A binder for this site on a macro domain-containing protein from Ruminococcus albus had to meet a chemically mixed surface. Lysines and an arginine clustered at one end, acidic and small polar groups lay toward the other, and a proline, a tyrosine and a methionine sat between them, mostly on helices. The problem was to cover the nonpolar atoms while giving the surrounding charges suitable partners.

Target sequence: MKNMIILKGDLLETPFEIIAHQVNCQGKMASGVAKQIRKKFPWAYSDYMSALEQHGADFMFGKSQIINQNGHTIFNIFGQYNYGYDGKQYTSYEDLESGFVEAINNYRKNIDIDISTQITVTIPYKIGCDRGGGDWSIVKAILESIEKLFNVVFVAYKLEQ

Starting minibinder, 83 residues: MTFEEFMEKKVKEFYEELKGLNIEEAKKYKSEFLEEFVKEFLEYEKENPDDPDPEDIFDKQVFIALKIYRIRIEELKRKEKKQ

Backbone model:
């Protein structure tokens, strides 16, 4: 069985089209990868805030958004309801999985391809496991299951420092 | 003028500009406004590293602008149905 690809480098400088990250349902992109995505891709932040204003946290939890602009595609994966800086677990494994599957399926529909066409999705290394408080062994297993079932290659970027 | 007053002024200008726009113009303006609003916030942070926490002020004003936008779009859609 193939292991997930892990690269050293800056996720936001990836040559791959698709960048996915986990977001909360409280309208905060104030730290970590989310803050950098807001800076580089303000349209992804705009759509994130719009969805929460229009639909609310309960509706968005477990869902996703796909934002395509200027040759970049951002997946906002609503895998956590709340947020915090206290080390508690905010990541919901079921909702992270649901959000990724939704995003992958909708991306394929958007560009008129089916499961026979492999897609590459880049992610931050240990997505959902820092501020989200998830267990990387569990998240990694979920994502590797998605690779197999949905013909996806995840490429996780780990910062050298 | 304080950072909060500046942000509030920008959102009031957004509200006033929306009054003269149709649905397609409003969608374009909303996108341009929010992109510029993010840039203005980030420039403020860079220039004012000692300000303790402007993030909550910024996010609050973004939600207000988006609520103004959604209410206006709904109003415009109702006017189109009456025609």

The structures and binding effects described here were all computed, so they are plausible estimates rather than measurements.

The starting design, which served as the initial baseline, faced the target with its second and third helices. Binder V38, F58, V62, F63 and L66 covered the region around target Y45 and M49. Binder E45, E55, D56 and D59 paired with the basic cluster of target K28, K35 and R38, while binder R70 paired with target E53. Every substitution below refers to the binder.

Trial 1 combined S31V and L42N in helix 2 and was predicted to stabilize the complex. S31 had made no steady contact, whereas valine rested against target W43, plausibly adding nonpolar burial. N42 touched target K39 as leucine had. Nearby, binder E35 gained a hydrogen bond to W43, binder K39 reached target P42, and binder E45 replaced E55 as the partner of target R38. Neither substitution could be credited alone, and both entered the baseline.

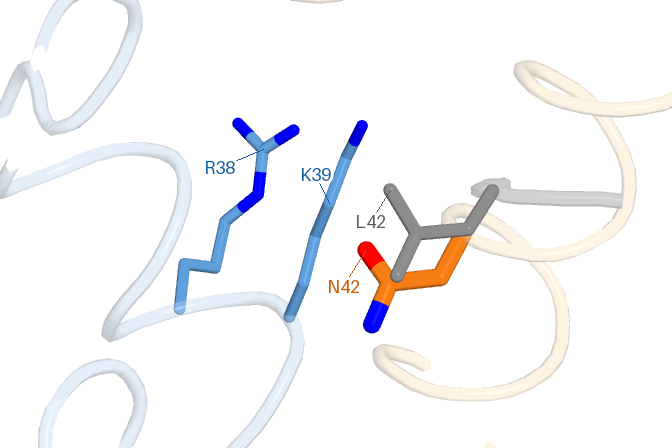
L42N beside target R38 and K39, with the old side chain in gray, the new one in orange and target residues in blue. Dashes in these pictures mark polar contacts in a single prediction; only those that persist from model to model count as bonds in the text.

Trial 2, with V31A, E55M and L66E, was predicted to bind far worse and gave no reliable bound structure. In the baseline, V31 touched target W43, E55 lay against target A30 and paired with K35, and L66 covered target M49, S50 and E53. The variant shortened the first, neutralized the second and put an acid near E53, any of which could have hurt.

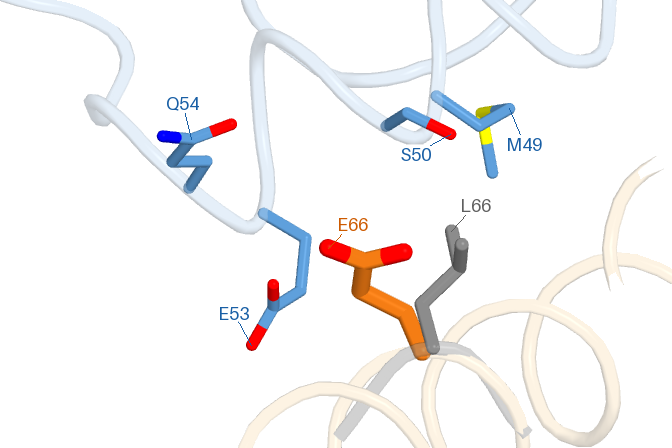
L66E overlaid on the earlier pose, with target M49, S50, E53 and Q54.

In trial 3, Y15K and V62M were predicted to destabilize the complex. Position 15 in helix 1 had no steady target contact with either residue, and M62 in helix 3 touched target Y45 and M49 just as valine had. Hydrogen bonds from binder K30 to target S50 and binder E35 to target Q69 disappeared, but the local contacts did not explain why. The baseline stayed.

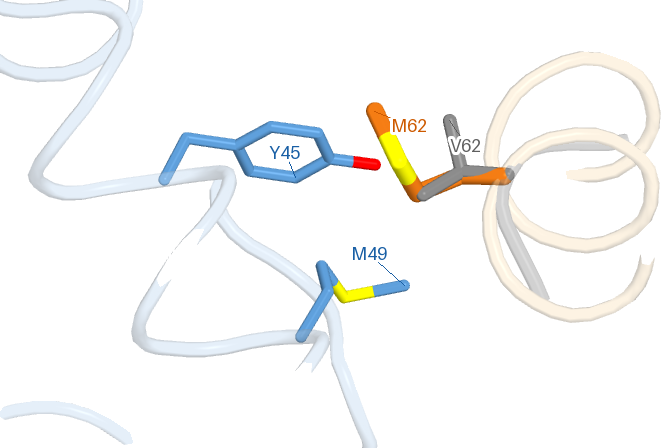
V62M with target Y45 and M49.

Trial 4 introduced E35W, V38Y and R70Y, and predicted binding fell sharply, with no dependable pose. E35 had hydrogen-bonded to target W43 and Q69, V38 had fitted against target P42 and Y45, and R70 had paired with target E53. The large rings may have crowded helix 2, and tyrosine could not supply the charge of R70.

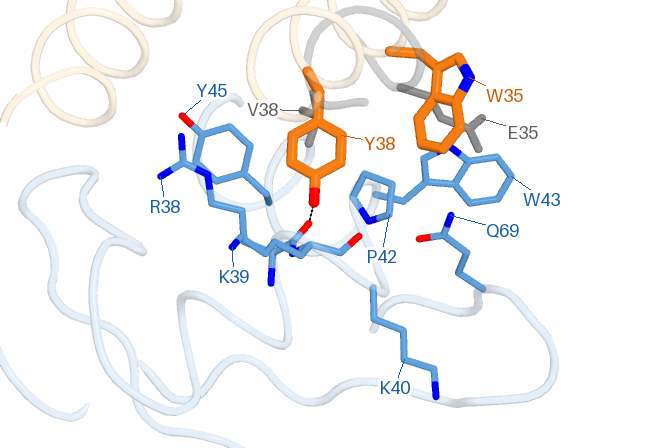
V38Y and E35W among target R38, K39, K40, P42, W43, Y45 and Q69.

Trial 5 made E24P and L34A, a pair predicted to bind better. Position 24 stayed clear of the target. L34 had leaned on target S46, while the smaller alanine met P42, perhaps letting helix 2 settle differently. Binder K30 gained a salt bridge to target D47, V31 reached target Q69 and V38 reached target R38, although E35 lost its contacts with W43 and Q69. Both substitutions were carried forward.

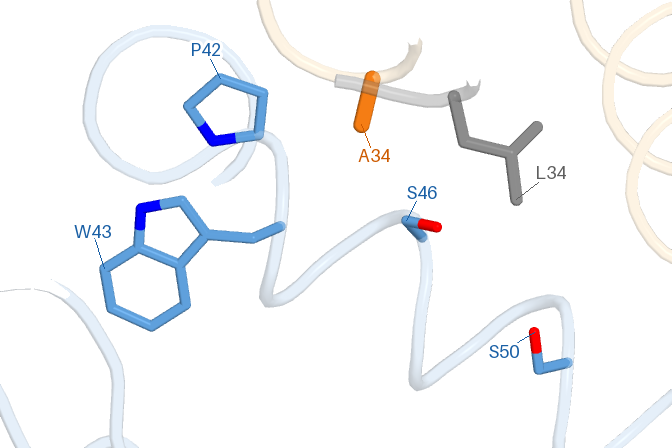
L34A with target P42, W43, S46 and S50.

For trial 6, K30L, N42I and E55T were predicted to destabilize the complex severely, leaving its geometry uncertain. K30 had engaged target D47 and S50, and E55, still against target A30, was again paired with R38. Leucine and threonine could not make those salt bridges. Since N42 only grazed target K39, the lost charges seemed the likelier cause.

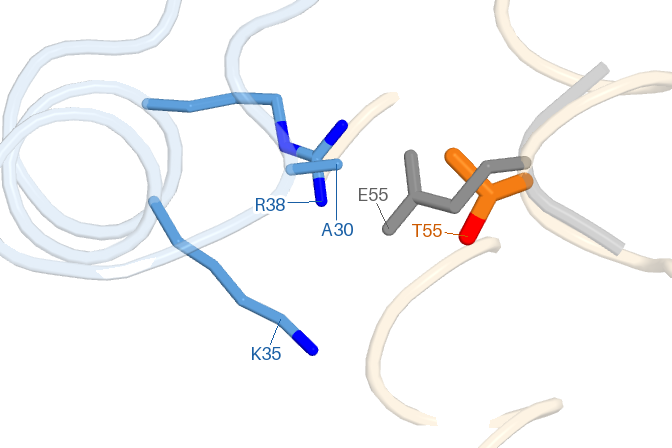
E55T placed on the earlier pose, near target A30, K35 and R38.

Trial 7 changed helix 3 with E55L, D56N and R70L, and the variant was predicted to bind much worse. No trustworthy pose emerged. The original residues had formed salt bridges with target R38, K28 and E53, respectively, so neutralizing them probably weakened both ends of the interface.

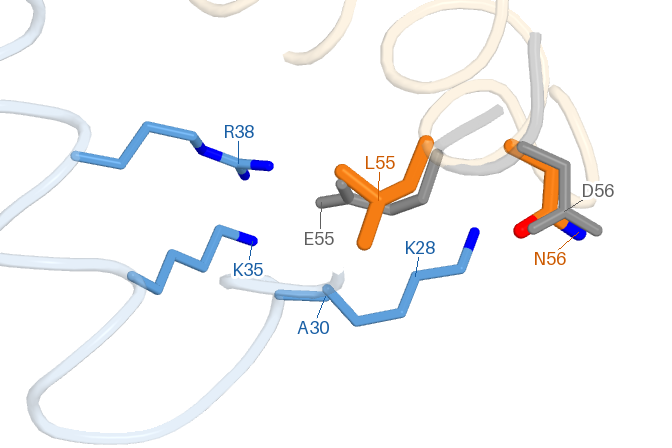
E55L and D56N superimposed on the earlier pose, with target K28, A30, K35 and R38.

E55D and D59Q, in trial 8, brought a large predicted loss of stability and no convincing placement. Aspartate preserved the charge at 55 but may have been too short to reach target R38. D59 had paired with target K28 and hydrogen-bonded to Y45; glutamine offered hydrogen bonding without the charge. Either change could have been responsible.

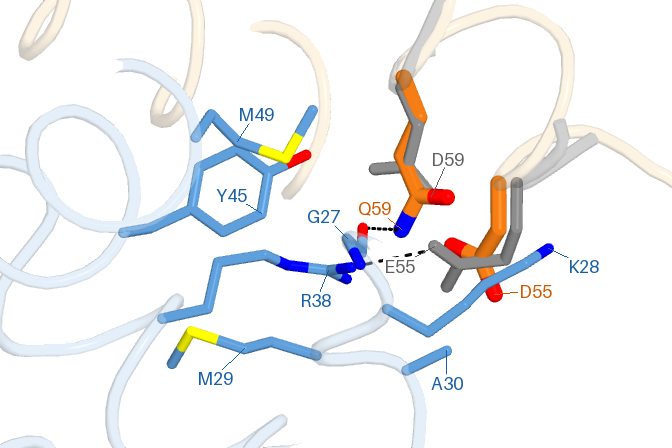
D59Q and E55D with target G27, K28, M29, A30, R38, Y45 and M49.

Trial 9 carried F58L and F63V and was predicted to bind far worse, with the bound arrangement unresolved. F58 had lain against target R38 and Y45, and F63 against target M49 and E53. Both replacements were hydrophobic, which suggested that the size or flat face of at least one ring mattered.

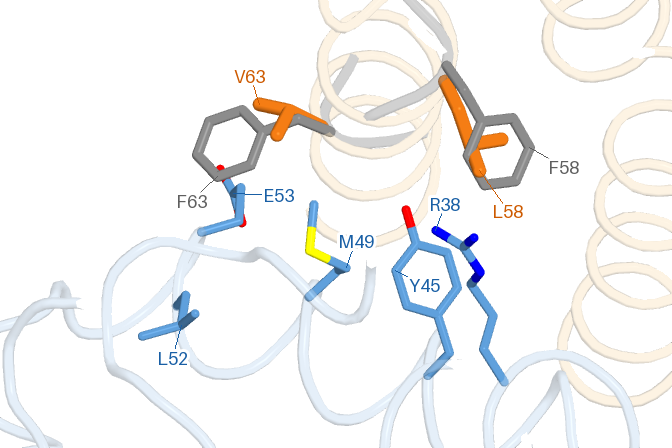
F63V and F58L mapped onto the earlier pose, with target R38, Y45, M49, L52 and E53.

In trial 10, V38G, E55D and L66F were predicted to weaken the complex greatly, and the binder could not be placed with confidence. Glycine removed the side chain touching target R38, P42 and Y45, and it generally loosens helices. Aspartate again shortened the partner of R38, while phenylalanine added bulk where L66 had met target S46 and M49.

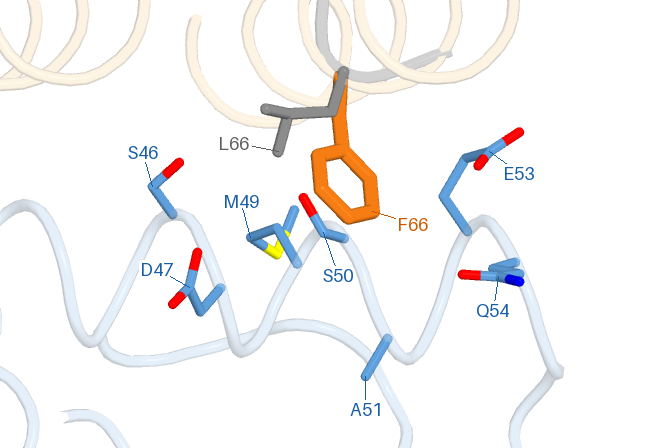
L66F set on the earlier pose, with target S46, D47, M49, S50, A51, E53 and Q54.

Trial 11 brought together E40I, V62M and L66A and was predicted to stabilize the complex. Position 40 made no steady target contact before or after. M62 kept valine's contacts with target Y45 and M49 and extended to S46, while A66 sat against target S50 and E53 instead of leucine's S46 and M49. Given trial 3, methionine may have needed the room freed one helical turn away, though other residues also differed between those trials. All three substitutions joined the baseline.

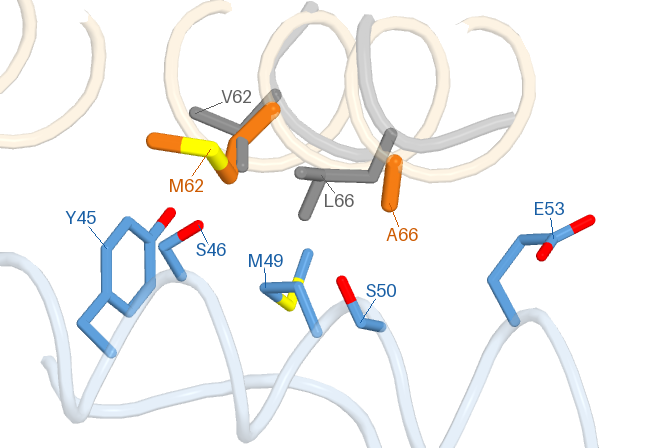
L66A and V62M with target Y45, S46, M49, S50 and E53.

With F58L and M62V, trial 12 was predicted to bind much worse and produced no credible pose. It withdrew the ring from target R38 and Y45 and shortened the side chain spanning Y45, S46 and M49. With alanine now at 66, the center may have been underfilled. F58L had also featured in the loss in trial 9, again with another substitution.

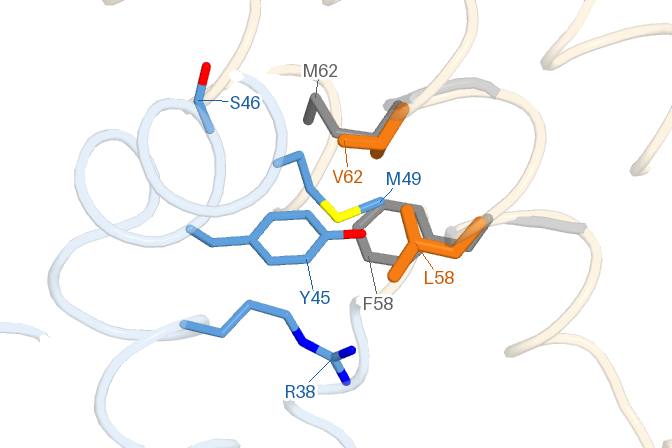
M62V and F58L laid over the earlier pose, with target R38, Y45, S46 and M49.

Trial 13 paired D56A with A66P, which were predicted to destabilize the complex strongly. A56 lost the salt bridge to target K28. P66 touched target M49 and S50 rather than S50 and E53, and proline probably strained helix 3. Binder A34 also lost contact with target P42, and R70 no longer lay against E53.

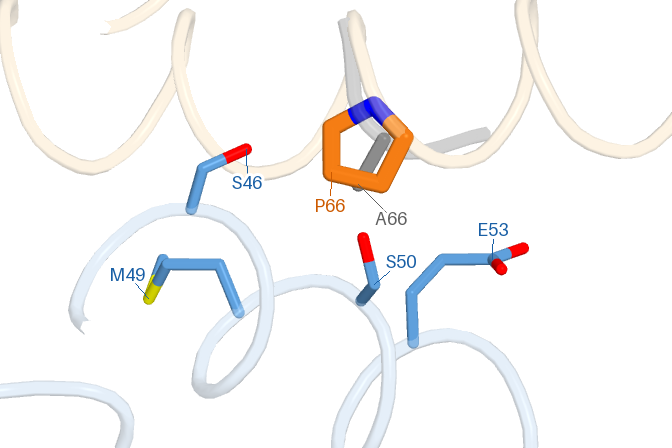
A66P with target S46, M49, S50 and E53.

The K30R and E55Q variant of trial 14 was predicted to bind worse. R30 retained lysine's links to target D47 and S50 and added a hydrogen bond to the backbone of S46. Q55 still touched target A30, but its salt bridge to R38 became a neutral hydrogen bond. The lost charge plausibly outweighed the added bond, although neither substitution was tested alone.

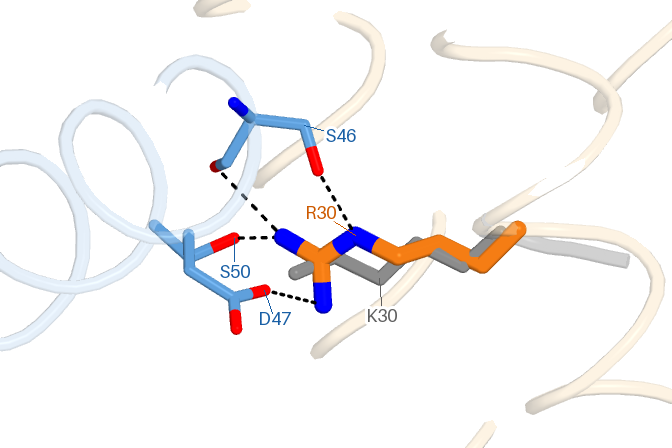
K30R with target S46, D47 and S50.

Trial 15 used A34Q and E55L, and predicted binding dropped steeply, without a reliable pose. Glutamine put a longer, polar group where alanine had rested on target P42. Leucine might have covered target A30 but could not pair with R38.

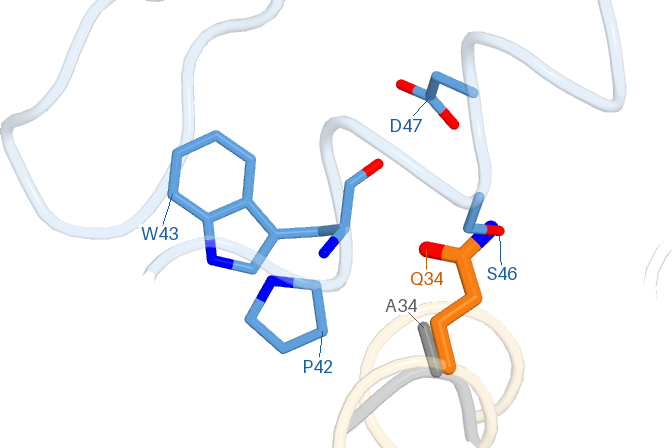
A34Q shown on the earlier pose, with target P42, W43, S46 and D47.

The best design was the baseline from trial 11, carrying E24P, S31V, L34A, E40I, L42N, V62M and L66A. It was predicted to bind far better than the start, with a confidently modelled interface.

Final sequence: MTFEEFMEKKVKEFYEELKGLNIPEAKKYKVEFAEEFVKIFNEYEKENPDDPDPEDIFDKQMFIAAKIYRIRIEELKRKEKKQ

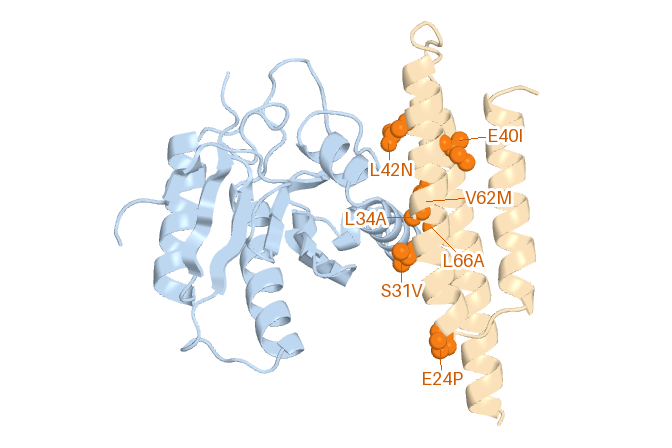
The whole final complex, with the target in pale blue, the binder in pale orange and side chains that differ from the start as orange spheres.

Overall, the predictions favored a closely fitted nonpolar center bordered by complementary charges. At the center, binder V38, F58, M62 and F63 covered target Y45, M49 and their neighbors, with aromatic rings favored at 58 and 63. Valine at 31 suited target W43, and alanines at 34 and 66 suited the close approaches to target P42 and S50. Methionine at 62 was favored in the company of that small residue at 66.

Around the edge, the predictions favored acids at binder 55, 56 and 59 for target R38 and K28, and bases at 30 and 70 for target D47 and E53. Every variant that replaced E55 was predicted to bind worse, which pointed to both charge and reach, although other substitutions always accompanied it. With the same caution, the predictions argued against neutralizing these charges, shrinking the central rings, putting glycine or a bulky ring at 38, and placing proline at 66.